# Minibinder replacements against a Leptospira DUF3293 domain-containing protein

Target, the DUF3293 domain-containing protein from Leptospira: MTEFTQAYLSTLYKVEGLTDPIQLGKKNPELDTILTKYNHENWCFMTAWNPHSNLLDLATNRKRNEDLLSEIKTTAKYIVLNGVGESPDVSWSEESFLVLGIDKDTAQYLARKYEQNAIVIGVREGISELVMVQ

Starting minibinder: SLMRRVKRRLERRVAEVVGDAEAVERAVEEILRETLEEVGADPEAAEELIELVLRLVREIIARLRGEGAPDAEIVEHVVYTTMQHLAHFLRHPR

The two are predicted to dock like this:
């Protein structure tokens, strides 16, 4: 178990409209309510920031997220909410998206394209899981 | 926490002097130096980090001013870059 795995375990995955952040290994009843509202089963929390943990400046990271969001929105069935993944002490913070209606294979494809090490996924009434990319 | 305290201090100090690039650089350097001393960082590694961050801050300020960016945006980018590199350094000390 590496430092990356432990850092991800403590990460807070905050989403606009959720009082409680998403946390790995836990259920999130507010998220389940949102999934029910939009009639979706699957979700993914992802970002295009800092590919492979290489530090990029803020402008570059935001441009990468604009590109990711544009690509996600080519599929009208997805619901996208703004989020941020960050450590409890805010030493690490990345603007992110919660995407409802996306399946695991598609989420992994996007994560590989945007050179991400991992994504967080789940299903309605399930726990939040970390999935390593590649 | 240390990083929350450092971030708040950067936000306040950089915003106070954002119109003066040299003053921004001095504020960033002072905060980094004090933080790195507090955590007992290796002096040579600390100096290398400070030099890197100050170079990036100068480039950020020059670019954003050339684009006509508002002061609040300059503060945001300077603080982000400083915190990002400080956090990385503390996780991967040399």
């Amino acid at each position: 178990m590496t430092e990356f795995t432990q850092a991800y375990l403590s990460t807070l995955y905050k989403v606009e409209g959720l009082t409680d952040p998403i946390q790995l290994g836990k259920k999130n009843p507010e998220l389940d309510t949102i999934l029910t509202k939009y009639n979706h089963e699957n979700w993914c929390f992802m970002t295009a920031w800092n590919p492979h943990s290489n530090l990029l400046d803020l402008a570059t990271n935001r441009k990468r997220n604009e590109d990711l969001l544009s690509e996600i929105k080519t599929t009208a069935k997805y619901i996208v909410l703004n989020g941020v993944g960050e450590s409890p002490d805010v030493s690490w913070s990345e603007e992110s998206f919660l995407v409802l209606g996306i399946d695991k294979d598609t989420a992994q494809y996007l994560a590989r394209k945007y050179e991400q090490n991992a994504i967080v996924i789940g299903v309605r009434e399930g726990i939040s899981e970390l999935v390593m990319v590649q | 926490s240390l990083m929350r305290r450092v971030k708040r201090r950067l936000e306040r100090r950089v915003a106070e002097v954002v119109g003066d690039a040299e003053a921004v650089e001095r504020a960033v350097e002072e905060i980094l130096r004090e933080t790195l001393e507090e955590v007992g960082a290796d002096p040579e590694a600390a100096e290398e980090l400070i030099e890197l961050v100050l170079r990036l801050v100068r480039e950020i300020i020059a670019r954003l001013r050339g684009e006509g960016a508002p002061d609040a945006e300059i503060v945001e980018h300077v603080v982000y870059t400083t915190m990002q590199h400080l956090a990385h350094f503390l996780r991967h000390p040399r």

Every structure and binding outcome here is a computed prediction, not a measurement.

## Candidate 1: T81N

In the T81N variant, the binder's predicted hold on the target is weaker, so the starting design remains the incumbent. T81, on binder helix 4, has no steady target contact. Asparagine rests against target D57, and binder R63 gains a salt bridge to the same aspartate. However, binder Y80 loses its hydrogen bond to target N61, which may outweigh those gains.

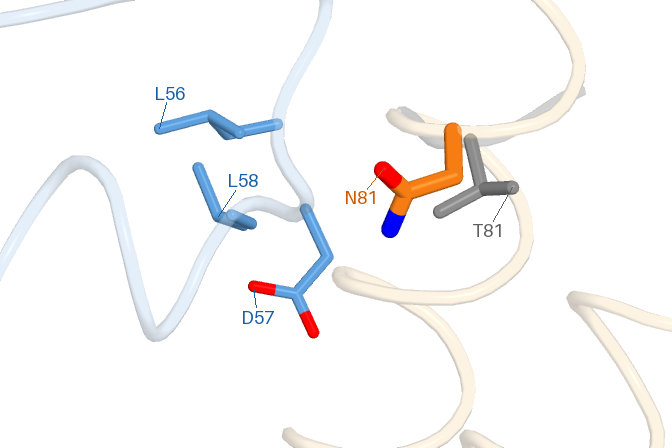
T81N near target L56, D57 and L58, with the old side chain gray, the new one orange and target residues blue. Throughout, dashed lines are the polar contacts of just the one model drawn; the text goes by what most predictions agree on, which may be fewer bonds.

## Candidate 2: R63M and E76D

One would expect the R63M/E76D variant to bind far more weakly than the incumbent. R63, on helix 3, only grazes target D57 and A59, while E76, on helix 4, lies against target L58 and forms a salt bridge with target R62. The variant cannot be placed confidently. Aspartate keeps the charge but may be too short for the bridge, though R63M could also contribute.

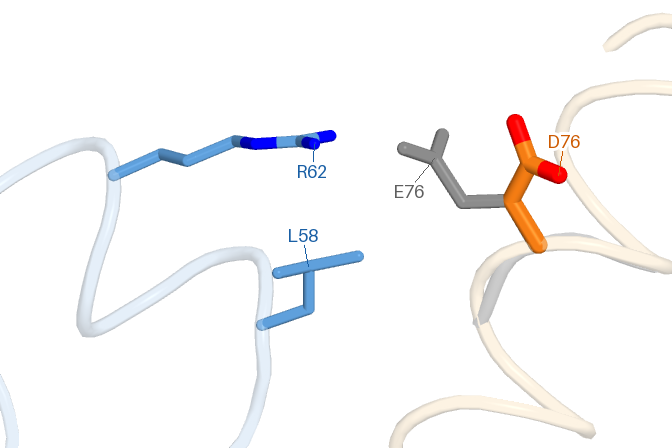
E76D laid onto the earlier pose, beside target L58 and R62.

## Candidate 3: R4M and E76R

Carrying R4M and E76R, the binder is predicted to bind far worse than the incumbent, with no reliable pose. R4, on helix 1, hydrogen-bonds to the backbone of target P88 and touches target D89. A methionine side chain cannot donate that bond, and arginine at 76 would bring a like charge toward target R62. Either could be responsible.

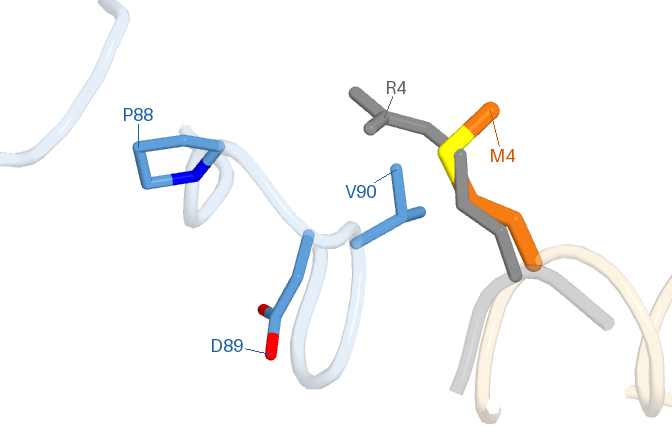
R4M near target P88, D89 and V90.

## Candidate 4: H77F and Q84M

H77F with Q84M seems to diminish predicted affinity sharply, leaving the binder's placement uncertain. On the incumbent's helix 4, H77 sits against target L58 and A59. Q84 touches target L55 and hydrogen-bonds to target N50 and the L56 backbone. Both replacements trade polar groups for hydrophobic ones, and their effects cannot be separated.

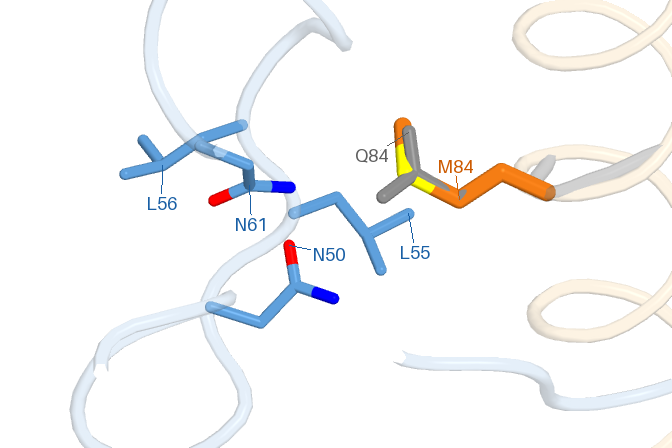
Q84M laid onto the earlier pose, among target N50, L55, L56 and N61.

## Candidate 5: S1R and E76Y

The S1R/E76Y variant's modelled binding falls far short of the incumbent's, and no trustworthy complex emerges. S1, at the binder's N-terminus, only brushes target D89. Tyrosine at 76 lacks the charge that pairs with target R62, making it the likelier cause, though an unproven one.

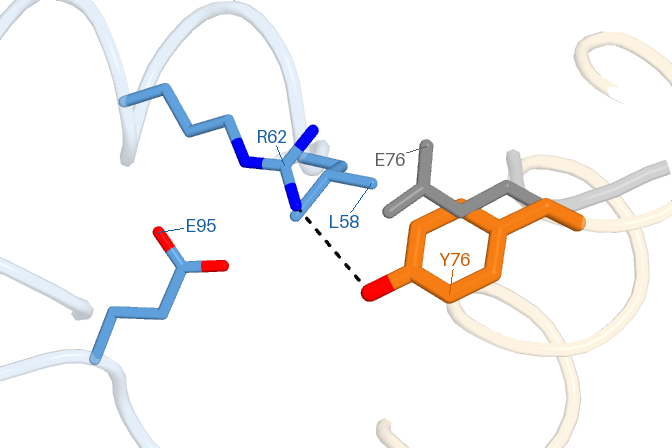
E76Y near target L58, R62 and E95.

## Candidate 6: M3E and Q84I

In the M3E/Q84I variant, the computed hold on the target is much weaker and the pose unresolved. M3, on helix 1, leans on target S91, and glutamate would put a charge into that contact. Isoleucine replaces the hydrogen-bonding amide of Q84 with a branched hydrocarbon, which may fit poorly beside target N50 and L56.

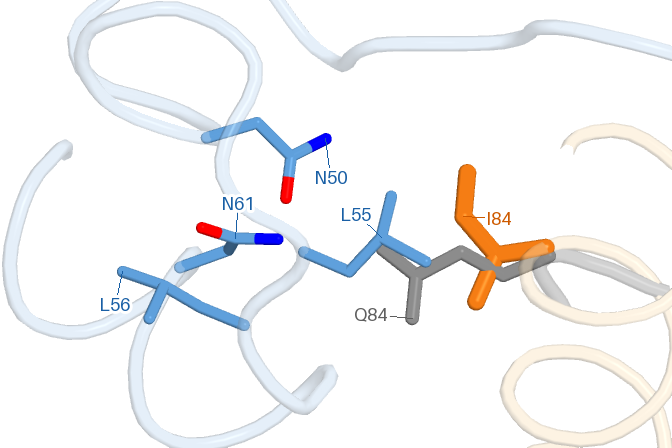
Q84I laid onto the earlier pose, among target N50, L55, L56 and N61.

## Candidate 7: A87G

One would expect the A87G variant to bind more tightly than the incumbent, which it now succeeds. A87, on helix 4, presses against target S91, whereas glycine hardly reaches it. Meanwhile, binder R91 gains a hydrogen bond to that serine's backbone. Glycine usually costs helix stability, but removing the methyl group may let the target loop settle against the arginine.

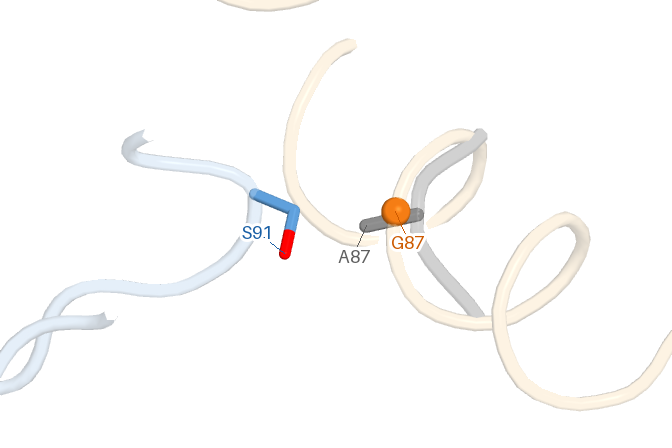
A87G beside target S91.

## Candidate 8: R4Y and R91W

Carrying R4Y and R91W, the binder is modelled to bind far worse than the incumbent. R4 bonds to the backbone of target P88 and touches target V90, while tyrosine makes no lasting contact. R91, on helix 4, bonds to the backbone and side chain of target S91 and lies against target W92; tryptophan meets target A7 instead. Losing both arginines plausibly loosens the grip on this loop.

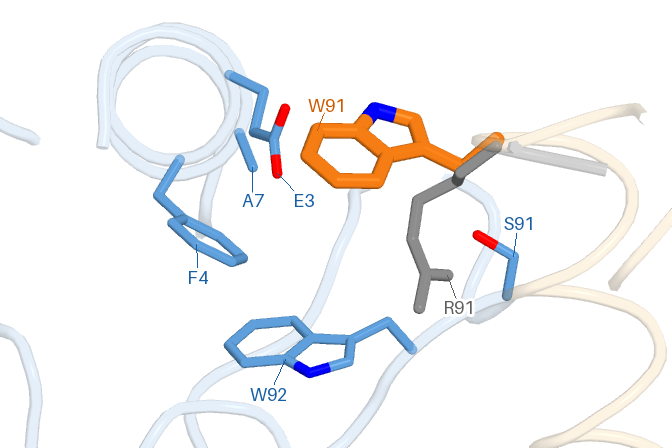
R91W with target E3, F4, A7, S91 and W92.

## Candidate 9: R4K and R63L

R4K with R63L seems to diminish computed affinity. Lysine keeps the positive charge and the contact with target V90 but loses the bond to the target P88 backbone, perhaps because it is shorter than arginine. Leucine at 63 gives up a faint contact with target D57. Either loss may matter.

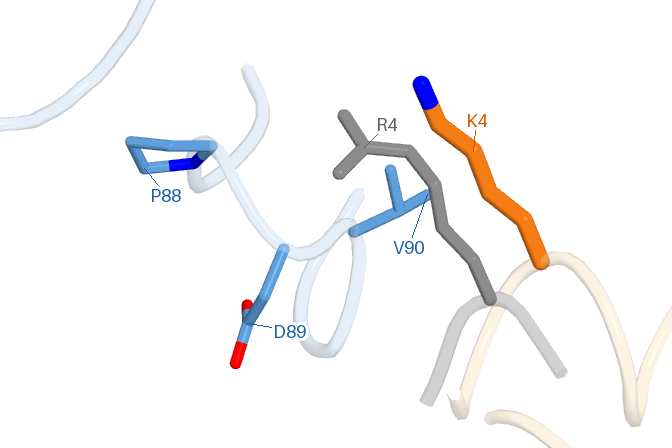
R4K near target P88, D89 and V90.

## Candidate 10: G66A and Q84S

The G66A/Q84S variant's predicted binding outperforms the incumbent's, so both replacements are carried forward with A87G. Position 66, on helix 3, has no steady target contact before or after. Serine at 84 loses glutamine's hydrogen bond to target N50 and only skims target L55. The contacts do not explain the gain; alanine may steady the helix, or the smaller serine may ease crowding.

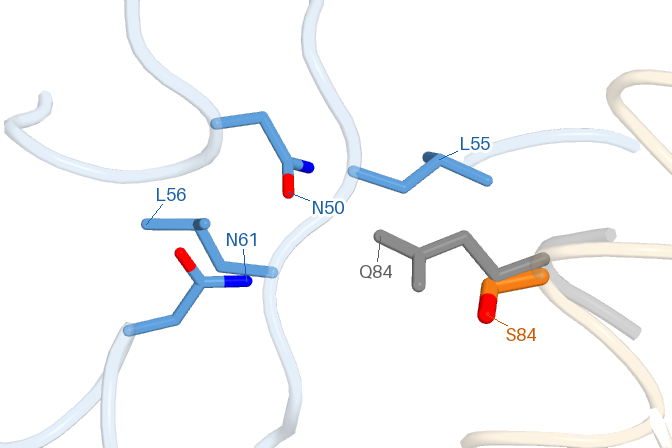
Q84S among target N50, L55, L56 and N61.

## Candidate 11: H77V and G87Y

In the H77V/G87Y variant, the binder's predicted hold is far weaker, with no dependable placement. Valine may not cover target L58 and A59 as histidine does. Tyrosine puts a large ring near target S91, where even alanine fares worse than glycine, so crowding is plausible, although neither replacement is tested alone.

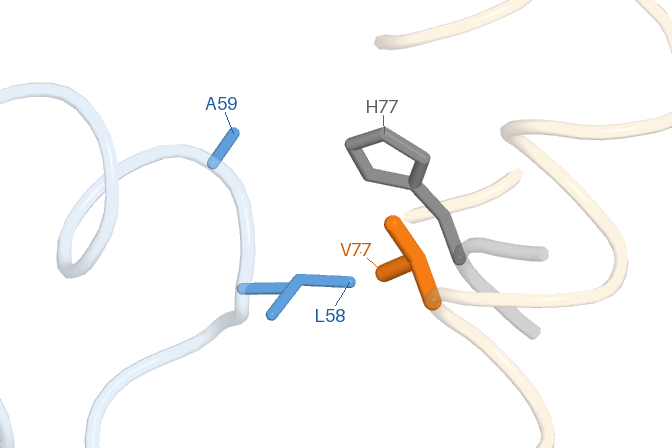
H77V beside target L58 and A59.

## Candidate 12: T81N

One would expect T81N, now added to G66A, Q84S and A87G, to bind more weakly than the incumbent. Unlike threonine, asparagine touches target D57 and hydrogen-bonds to the target L58 backbone. Binder R91 also gains a bond to target S91. These added contacts leave the decline unexplained.

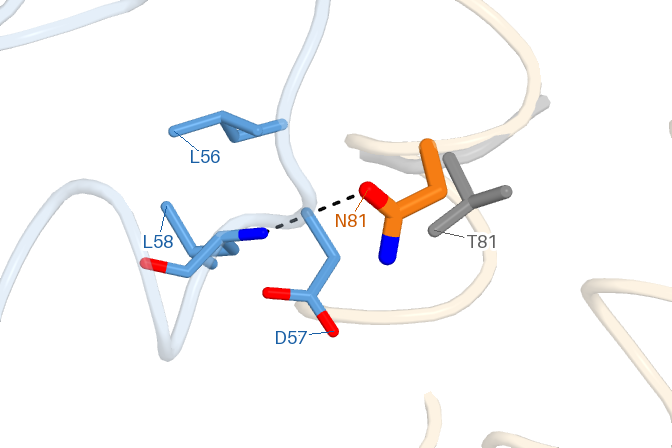
T81N near target L56, D57 and L58.

## Candidate 13: M3I and R4F

Carrying M3I and R4F, the binder is predicted to bind about as well as the incumbent, which stays. Isoleucine preserves methionine's contact with target S91. Phenylalanine loses arginine's contact with target V90, while binder R91 gains packing against target S91. R4 lacks its bond to target P88 in this incumbent, which may make it easier to replace.

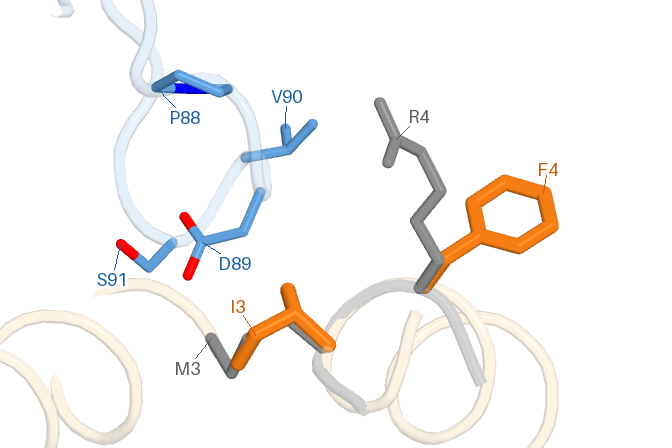
M3I and R4F near target P88, D89, V90 and S91.

## Candidate 14: Y80M and H88F

Y80M with H88F seems to diminish modelled affinity greatly, and the complex is no longer well defined. On helix 4, Y80 nestles against target W49, D57 and L58 and hydrogen-bonds to target N61, while H88 touches target L55. Methionine offers neither tyrosine's ring nor its hydroxyl, a likely cost, though H88F may share the blame.

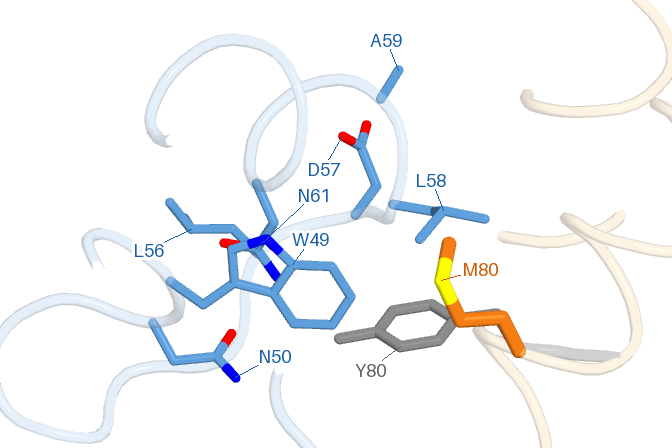
Y80M laid onto the earlier pose, with target residues including W49, D57, L58 and N61.

## Candidate 15: I60T and T81N

The I60T/T81N variant's computed binding outperforms the incumbent's, and both replacements are kept. N81 again adds contact with target D57 and a bond to the target L58 backbone. Position 60, on helix 3, has no steady target contact with either side chain. Only I60T distinguishes this candidate from candidate 12, so it appears to help when N81 is present, perhaps by adjusting how the binder's helices pack.

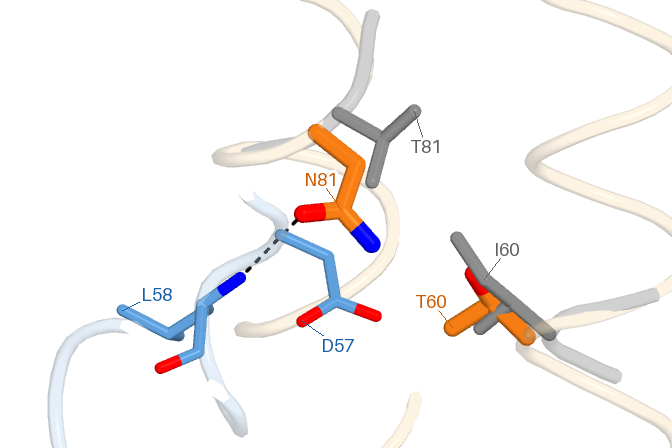
T81N and I60T, with target D57 and L58.

## Candidate 16: S1W and H85Q

In the S1W/H85Q variant, the expected hold on the target is weaker. Tryptophan at position 1 only grazes target D89, just as serine does. H85, on helix 4, rests on target L55, which glutamine scarcely touches. The flat histidine ring may suit that leucine better than a flexible amide, although the effect is not isolated.

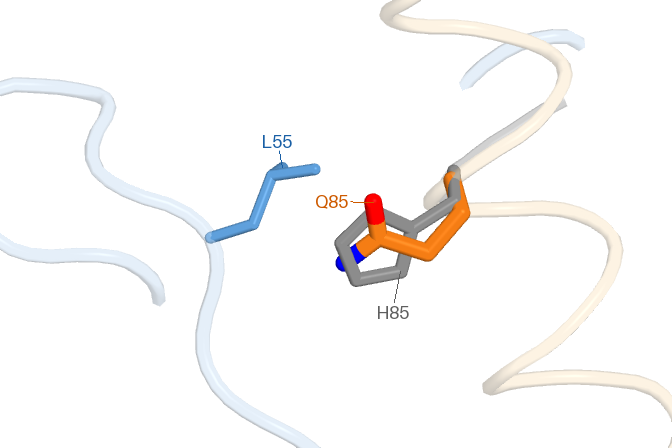
H85Q beside target L55.

## Candidate 17: Y80R

One would expect the Y80R variant to bind far more weakly than the incumbent, and it finds no convincing pose. Y80 lies against target W49 and L58 and bonds to target N61. Arginine can donate hydrogen bonds, but its flexible, charged side chain probably cannot stand in for an aromatic ring on this hydrophobic patch. Here the loss traces to a single replacement.

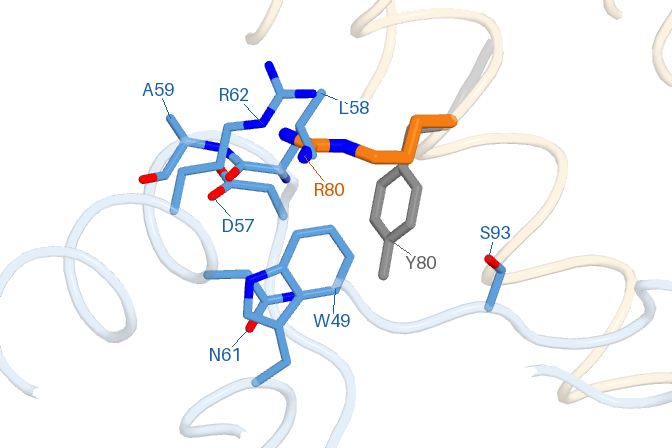
Y80R laid onto the earlier pose, with target residues including W49, L58, N61 and R62.

## The resulting design: I60T, G66A, T81N, Q84S and A87G

Candidate 15 is the best design overall, with a confidently modelled interface and far better predicted binding than the start.

Final sequence: SLMRRVKRRLERRVAEVVGDAEAVERAVEEILRETLEEVGADPEAAEELIELVLRLVRETIARLRAEGAPDAEIVEHVVYNTMSHLGHFLRHPR

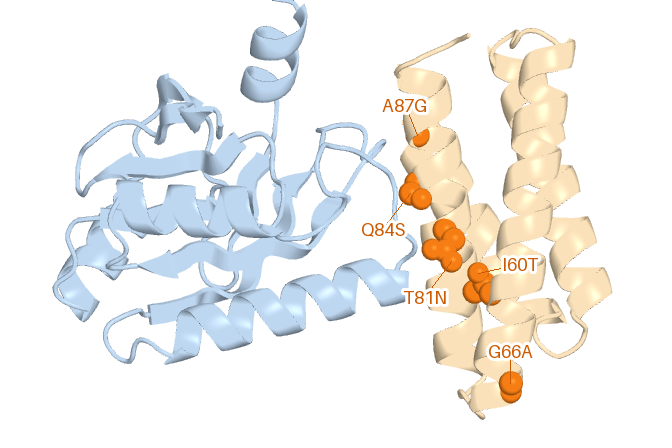
The final complex, with the target pale blue, the binder pale orange and side chains that differ from the start as orange spheres.

## What the predictions favor

The predictions favor an interface carried by binder helix 4. The clearest preference is tyrosine at 80, with its ring against target W49 and L58 and a hydrogen bond to target N61. Paired replacements also suggest keeping glutamate at 76 opposite target R62, histidine at 77 against target L58 and A59, and histidines at 85 and 88 against target L55. Around this core, binder R4 and R91 bond to the backbones of target P88 and S91, and binder R63 pairs with target D57, though R4 is replaceable in one background.

Glycine is favored at 87, and serine at 84 together with alanine at 66. Asparagine at 81 reaches the target L58 backbone but is favored only alongside threonine at 60, so an added contact does not guarantee a gain. The predictions argue against replacing Y80 and, less directly, against changing E76, putting bulk at 87, placing hydrophobic side chains at 84, or removing R4 and R91 together.